Designing a nanobody against a ribonuclease P protein

The target is the ribonuclease P protein component from Limnobacter: MAKTDRLMLHALFQDTPPQFGILIPKRLAKRAVDRNALKRLIRNACHDTLGNYQGKFLVRLSKPVKAVGHSDRAAWWTELQQLFSDLARRAPSQR

The starting nanobody, numbered sequentially along its chain: QVQLQESGGGLVQPGGSLRLSCAASGTTISNRSMGWYRQAPGKERELVASILGSHFKFYAESVEGRFTISRDNVKNTLYLQMNSLKPEDTAMYYCRDFETDSWGQGTQVTVSS

Here is the predicted structure of the unmutated complex.
């Protein structure tokens, strides 16, 4: 498990194509437009950065957010890269 | 207000099986993101299994292949089928609804010969 200020990552490395679960609780992001925007950001980051790993990965929002706008995208992307930063060290050797 | 009540714990020998139940009230659990956690004495509570919507299931490495999370929408109940139990699975098991951050009271699982 890894975490940042607002996100948590659970990783199960296994010999399967990567699958990503994204959990954004309604209590932490009240508006559907914000949840959908954040899901899209996380999905894109998972495909970009985690797509070469094998296994199952769960990314979860762990702190409240009020809005997810265009001006927030770079900060979220940076936090997602921070969240993923230790996976290469933790991953099993490539096959 | 969501209320969760776990049941199905008990004492079992290594290699045995148990099915935990989490009966929910105050909401329907269909398509909700929910999970099972456990806490052994002196340890932090850890995620064991989660179900997100209708298809995505995640398991901790220590239980993958032995435990299965599922739900029954008619009975409004979340399940954890626990097979091939080991002494290291001994813990208090908690049900969690992620949407409201509701927890049950827990049910004890003890795996001992």
């Amino acid at each position: 498990m890894a975490k940042t200020d607002r996100l948590m990552l659970h990783a199960l490395f296994q010999d399967t194509p990567p699958q990503f679960g994204i959990l954004i609780p309604k209590r932490l992001a009240k508006r559907a437009v914000d949840r959908n925007a954040l899901k899209r950001l996380i999905r894109n980051a998972c495909h970009d950065t985690l797509g070469n790993y094998q296994g199952k990965f769960l990314v979860r929002l762990s702190k409240p957010v009020k809005a997810v706008g265009h001006s927030d995208r770079a900060a979220w992307w940076t936090e997602l890269q921070q969240l993923f930063s230790d996976l290469a060290r933790r991953a099993p050797s490539q096959r | 207000q969501v209320q969760l009540q776990e049941s199905g714990g008990g004492l079992v020998q290594p290699g045995g099986s148990l099915r935990l139940s989490c009966a929910a009230s105050g909401t329907t659990i269909s398509n909700r993101s929910m999970g099972w956690y456990r806490q052994a004495p002196g340890k932090e509570r850890e995620l064991v299994a989660s179900i997100l919507g209708s298809h995505f299931k995640f398991y901790a490495e220590s239980v993958e292949g032995r435990f299965t999370i599922s739900r029954d929408n008619v009975k409004n109940t979340l399940y954890l089928q626990m097979n091939s139990l080991k002494p290291e699975d001994t813990a208090m098991y908690y049900c969690r609804d992620f949407e409201t951050d509701s927890w049950g009271q827990g049910t004890q699982v003890t795996v001992s010969s």

All structures and effects on binding here are computed, not measured.

Problem: Is binding predicted to be tighter or looser after the nanobody substitution Asp101Gln?

Solution: Much looser. In the binder's CDR3, Asp101 forms a salt bridge with target Arg27. With neutral glutamine there, the binder cannot be placed reliably, suggesting that the starting design leans on this charge pair.

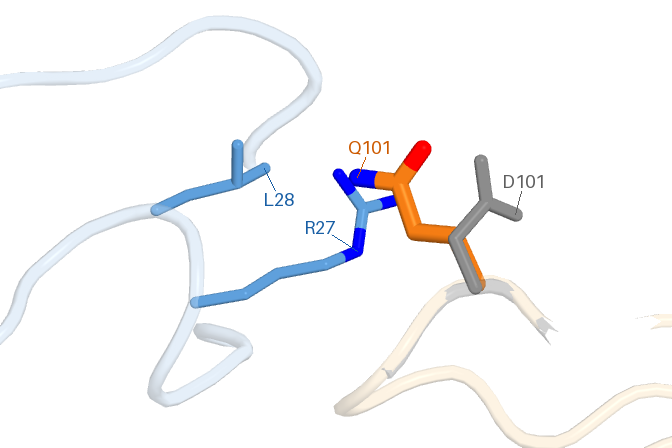
Asp101Gln overlaid on the earlier pose near target Arg27 and Leu28, with the old side chain gray, the new one orange and target residues blue. Each close-up shows one of several predicted models, with close polar atoms joined by dashes; a bond that most other predictions lack is treated as absent in the text.

Problem: Is the Phe58Met + Asp101Val variant predicted to be a stronger binder?

Solution: No, weaker. In CDR2, Phe58 rests against target His10, Ala11, Leu12, Lys56 and Leu58, and methionine keeps all but Leu58. Valine still touches target Arg27 but cannot form the salt bridge, and binder Leu52 loses target Leu23. Either substitution could be responsible.

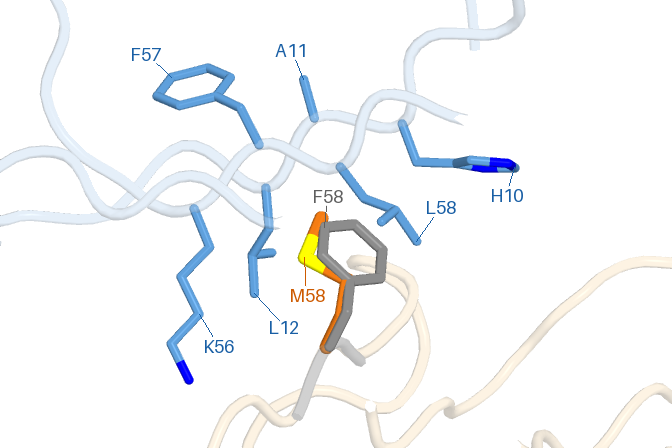
Phe58Met among target His10, Ala11, Leu12, Lys56 and Leu58.

Problem: How does Phe58Leu + Asp101Trp affect predicted affinity?

Solution: It decreases sharply, and no dependable binding arrangement emerges. Leucine lacks the broad ring that spans the target patch around Leu12 and Leu58, while tryptophan offers target Arg27 bulk in place of an opposite charge. Both may contribute.

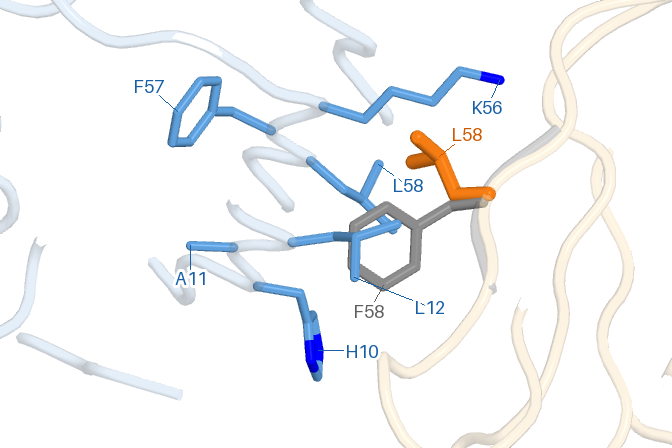
Phe58Leu overlaid on the earlier pose, near target His10, Leu12 and Leu58.

Problem: Would you expect Lys57Ile to loosen the binder's hold?

Solution: No, it is predicted to tighten it. This CDR2 position makes a backbone hydrogen bond to target Lys56 before and after, so that contact doesn't explain the gain. Removing a positive charge beside a target lysine may help. This becomes the best design so far, and Ile57 carries forward.

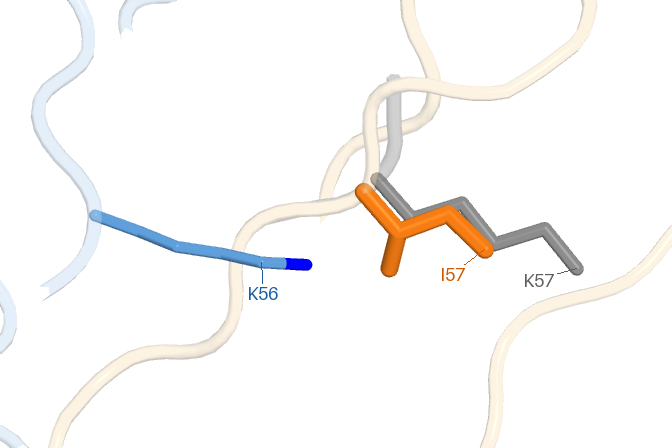
Lys57Ile beside target Lys56.

Problem: Is modelled binding increased, decreased or unchanged by Ser33Ile + Phe56Tyr?

Solution: Greatly decreased. Ser33 in CDR1 only grazes target Leu23, while Phe56 in CDR2 lies against target Gln19, Phe20, Gly21 and Leu58. The variant's placement is uncertain. The branched isoleucine or the added tyrosine hydroxyl may crowd these target strands.

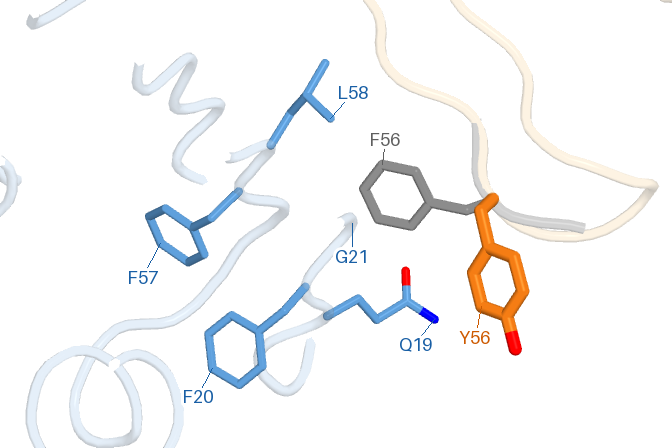
Phe56Tyr overlaid on the earlier pose, near target Gln19, Phe20, Gly21 and Leu58.

Problem: In what direction, if any, would Asp101Thr move predicted binding?

Solution: Steeply downward. Threonine stays against target Arg27 but gives up the salt bridge, and binder Phe98 loses its contact with target Arg60. A short neutral side chain apparently offers too little to replace the charge.

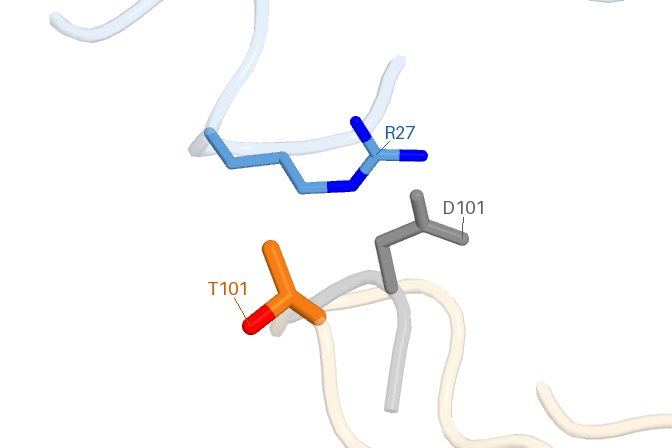
Asp101Thr beside target Arg27.

Problem: Is predicted binding tighter or looser after Ile57Gln?

Solution: Neither, really. The backbone hydrogen bond to target Lys56 survives, although binder Phe56 slips off target Leu58. A position that bonds through its backbone plausibly has no special need for a hydrophobic side chain. Ile57 stays.

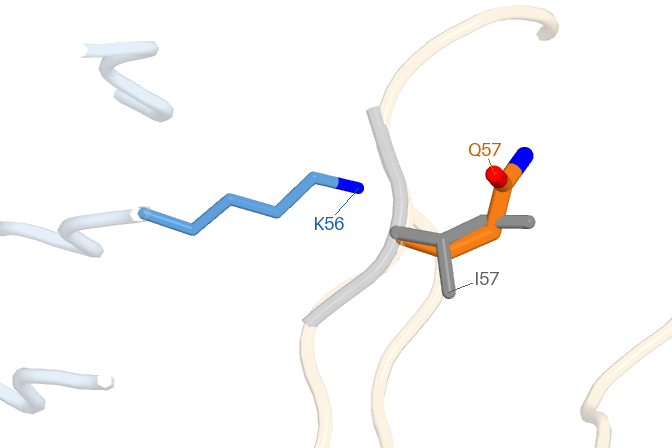
Ile57Gln beside target Lys56.

Problem: Does Glu99Ile + Thr100Ser make a stronger binder in the model?

Solution: No, a much weaker one, with no trustworthy placement on the target. In CDR3, Glu99 hydrogen bonds to the backbone of target Lys26, and Thr100 just brushes target Arg27. An isoleucine side chain cannot make that bond, a plausible cause, though the substitutions are not separated here.

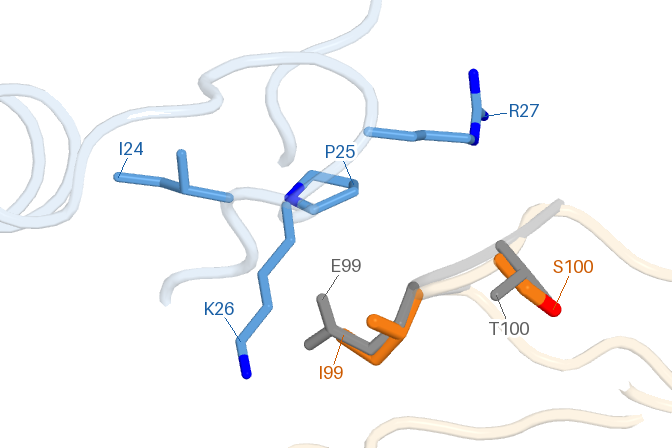
Glu99Ile + Thr100Ser overlaid on the earlier pose, near target Pro25, Lys26 and Arg27.

Problem: What does Leu52Glu + Tyr59Val do to computed affinity?

Solution: It decreases. In CDR2, Leu52 sits against target Gly21, Leu23 and Leu58. Glutamate loses the Gly21 contact, and binder Phe56 loses target Leu58. Position 59 skims target Leu12 with either side chain. A charge on this nonpolar patch is probably costly, but removing the tyrosine could matter too.

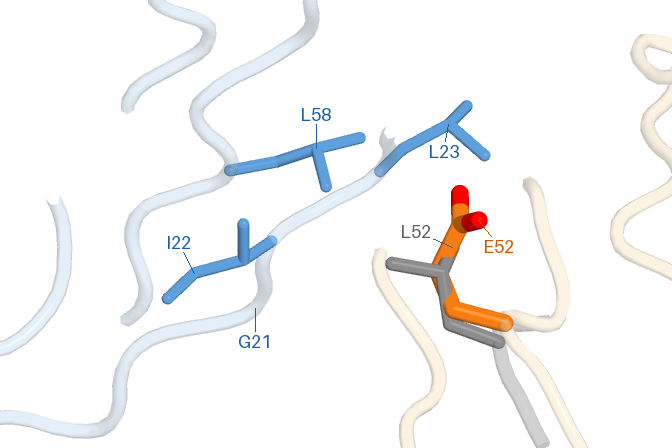
Leu52Glu near target Gly21, Leu23 and Leu58.

Problem: Would you expect Glu99Met to loosen the hold on the target?

Solution: Yes, the predicted hold loosens greatly, leaving no well-defined complex. This time position 99 changes alone. Methionine has similar reach but no carboxylate, which points to the hydrogen bond with the target's Lys26 backbone, and perhaps the negative charge, as important.

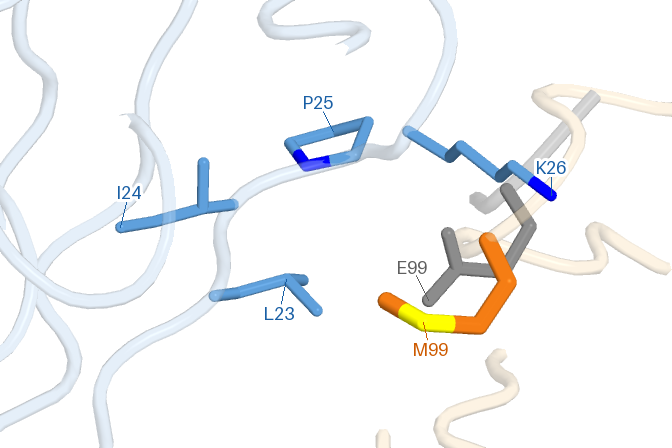
Glu99Met near target Ile24, Pro25 and Lys26.

Problem: Does Ser33Asn + Asp101Gln leave predicted binding increased, decreased or unchanged?

Solution: Essentially unchanged, so neither is kept. Asn33 makes fuller contact with target Leu23, and Gln101 trades the salt bridge for contact with target Pro25, Arg27 and Leu28. That wider footprint may offset the lost charge. Glutamine fares badly in the starting design, so its effect seems to depend on the surrounding sequence.

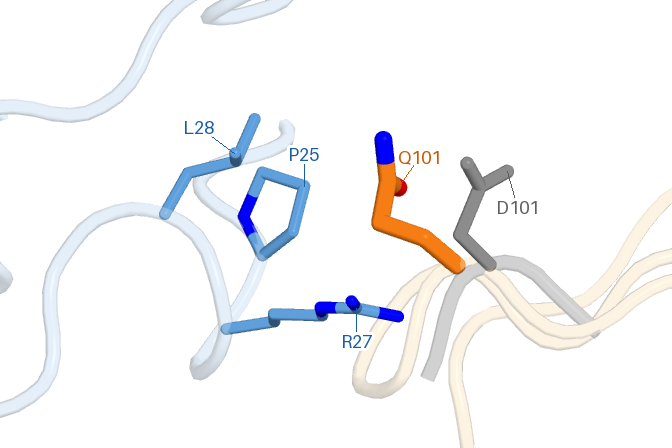
Asp101Gln beside target Pro25, Arg27 and Leu28.

Problem: Which way, if any, would Leu52Val + Thr100Ser move modelled binding?

Solution: Upward. Valine keeps target Leu23 and Leu58 while releasing Gly21, and serine, like threonine, hardly reaches target Arg27. The new contacts lie elsewhere: binder Ser33 settles against target Leu23, and binder Phe98 gains a backbone hydrogen bond to target Arg27. Smaller side chains may let the loops seat better. Both substitutions join Ile57 in the best design so far.

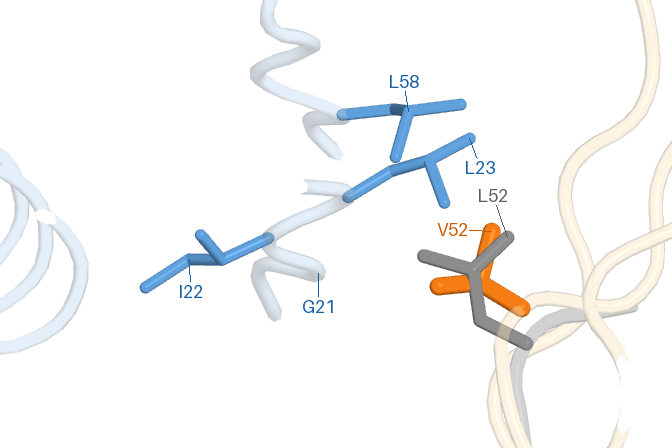
Leu52Val near target Gly21, Leu23 and Leu58.

Problem: Should we expect tighter or looser binding after Ser33Val + Glu99Arg?

Solution: Far looser, by prediction, and the binder's position becomes unclear. Valine adds a branch where serine meets target Leu23. Arginine replaces the glutamate bonded to the target backbone and brings positive charge toward target Lys26 and Arg27. Repulsion is plausible, although valine may share the blame.

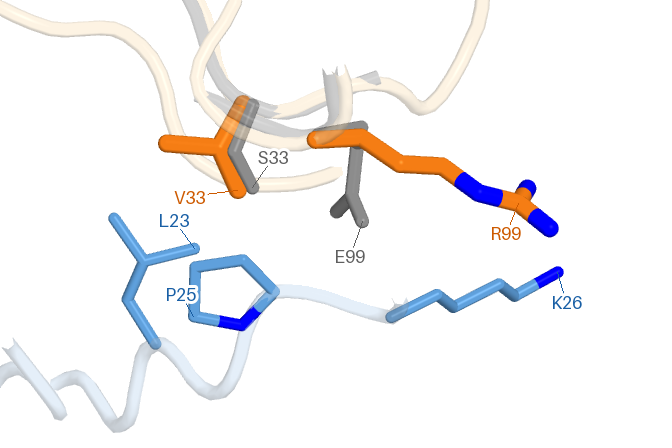
Ser33Val + Glu99Arg overlaid on the earlier pose, near target Leu23, Pro25 and Lys26.

Problem: Is the Phe98Tyr + Asp101Gln variant expected to bind more strongly?

Solution: Yes, it is. Tyrosine keeps the ring's contacts with target Leu23 and Arg60, and Gln101 again exchanges the salt bridge for contact across target Pro25, Arg27 and Leu28. Position 98 loses its backbone hydrogen bond to target Arg27, while binder Glu99 gains one, backbone to backbone. Binder Arg96 also no longer sits near Arg27, which may ease repulsion. The credit belongs to the pair, and both carry forward.

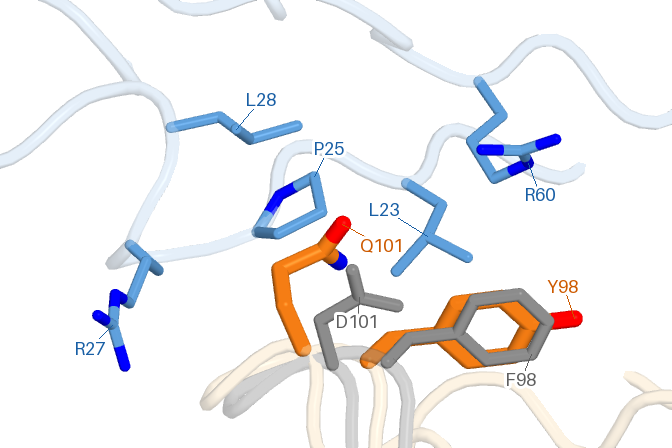
Phe98Tyr + Asp101Gln among target Leu23, Pro25, Arg27, Leu28 and Arg60.

Problem: What is the effect of Phe58Gln on predicted affinity?

Solution: It falls sharply, with no convincing fit to the target. As a lone substitution, this shows the value of Phe58. A flexible polar amide probably cannot replace a ring spanning target His10, Ala11, Leu12, Lys56 and Leu58.

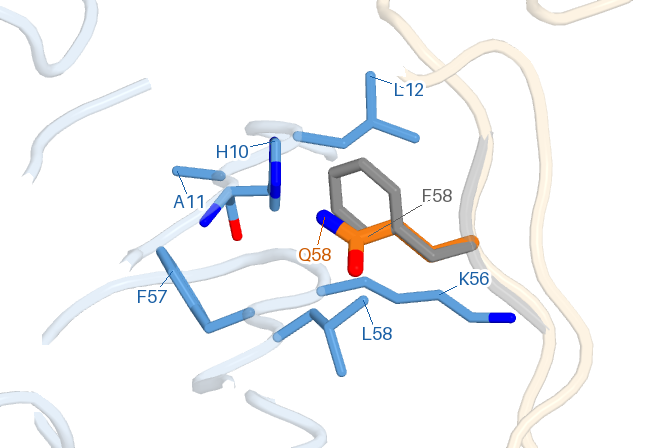
Phe58Gln overlaid on the earlier pose, near target His10, Leu12, Lys56 and Leu58.

Problem: Would you expect Ser33Asn to loosen the binder's grip?

Solution: No, the predicted grip is about the same. In the best design so far, Ser33 is back to a glancing contact with target Leu23. Asparagine makes a fuller one without evident benefit, so serine stays.

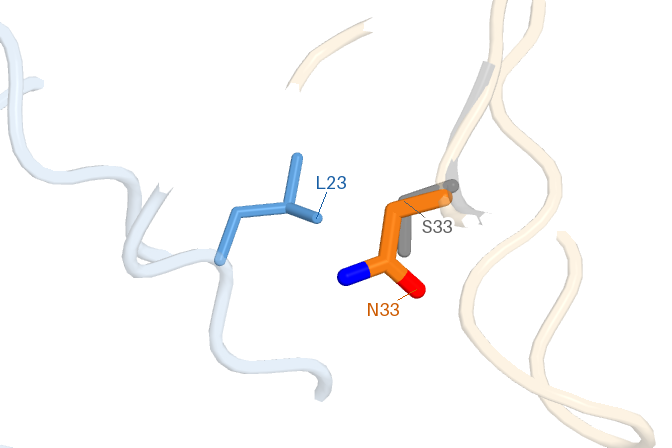
Ser33Asn beside target Leu23.

Problem: Is computed binding increased, decreased or unchanged with Phe58Tyr + Ser100Lys?

Solution: Greatly decreased, and the complex cannot be modelled with confidence. Tyrosine adds a hydroxyl where phenylalanine nestles against target Leu12 and Leu58, and lysine puts a positive charge near target Arg27. Either could be unfavorable.

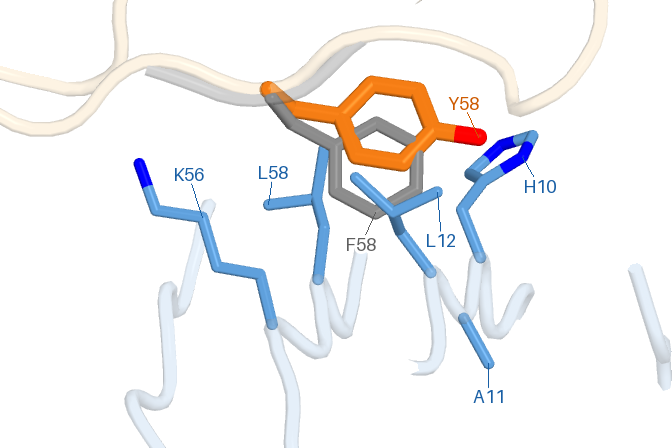
Phe58Tyr overlaid on the earlier pose, near target His10, Leu12, Lys56 and Leu58.

Problem: In what direction, if any, would Phe56Tyr + Glu99Pro shift predicted binding?

Solution: Far downward, with no settled binding mode. Proline removes the carboxylate that bonds to the target's Lys26 backbone and may distort the backbone pairing with target Arg27. Tyrosine again adds a hydroxyl near target Gln19 through Gly21, but without a test on its own, its share is unknown.

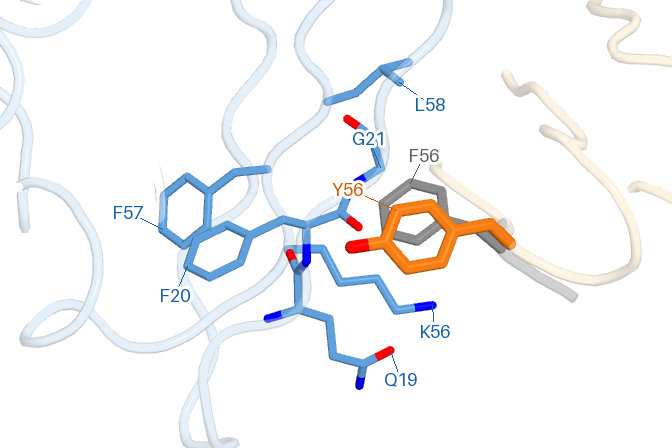
Phe56Tyr overlaid on the earlier pose, near target Gln19, Phe20, Gly21 and Leu58.

Problem: Is modelled binding tighter or looser after Ile57Asp + Ser100Glu?

Solution: Neither, really. Asp57 keeps the backbone hydrogen bond to target Lys56 and adds a salt bridge to it. Glu100 turns a faint contact with target Arg27 into a salt bridge, and binder Glu99 gains a backbone pairing with target Lys26. The cost of taking these charges out of water may cancel the benefit. Neither substitution is kept.

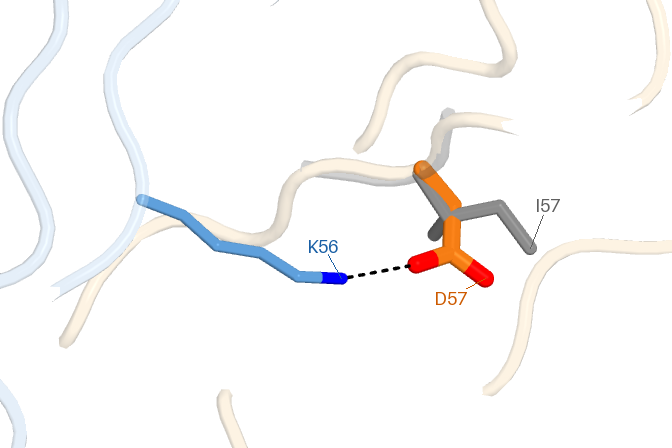
Ile57Asp beside target Lys56.

The best design overall carries Leu52Val + Lys57Ile + Phe98Tyr + Thr100Ser + Asp101Gln. It is predicted to bind far better than the starting nanobody, with a confidently modelled interface.

Its sequence: QVQLQESGGGLVQPGGSLRLSCAASGTTISNRSMGWYRQAPGKERELVASIVGSHFIFYAESVEGRFTISRDNVKNTLYLQMNSLKPEDTAMYYCRDYESQSWGQGTQVTVSS

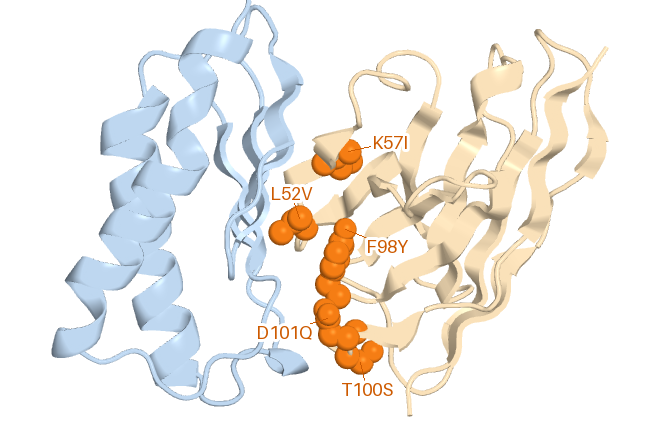
The final complex, with the target pale blue, the binder pale orange and side chains that differ from the start as orange spheres.

The predictions favor a binder that lays nonpolar CDR2 side chains over the target's strands. That means phenylalanine at 58 against target His10 through Leu12, phenylalanine retained at 56 along target Gln19 through Gly21, and a compact hydrophobic residue at 52 against target Leu23. Binder position 57 bonds through its backbone and accepts several side chains, with isoleucine preferred to lysine.

In CDR3, they favor an aromatic ring at 98 against target Leu23 and Arg60, and glutamate at 99 to reach the target's Lys26 backbone. Position 101 does best with aspartate paired to target Arg27 or, in a suitable background such as the one with Tyr98, glutamine spread across target Pro25, Arg27 and Leu28.

They argue against replacing binder Phe58 or Glu99, and against threonine at 101. Less certainly, since these come from paired substitutions, they disfavor a charge at 52, tyrosine at 56, valine or isoleucine at 33, and lysine at 100. Extra salt bridges do not by themselves guarantee better predicted binding.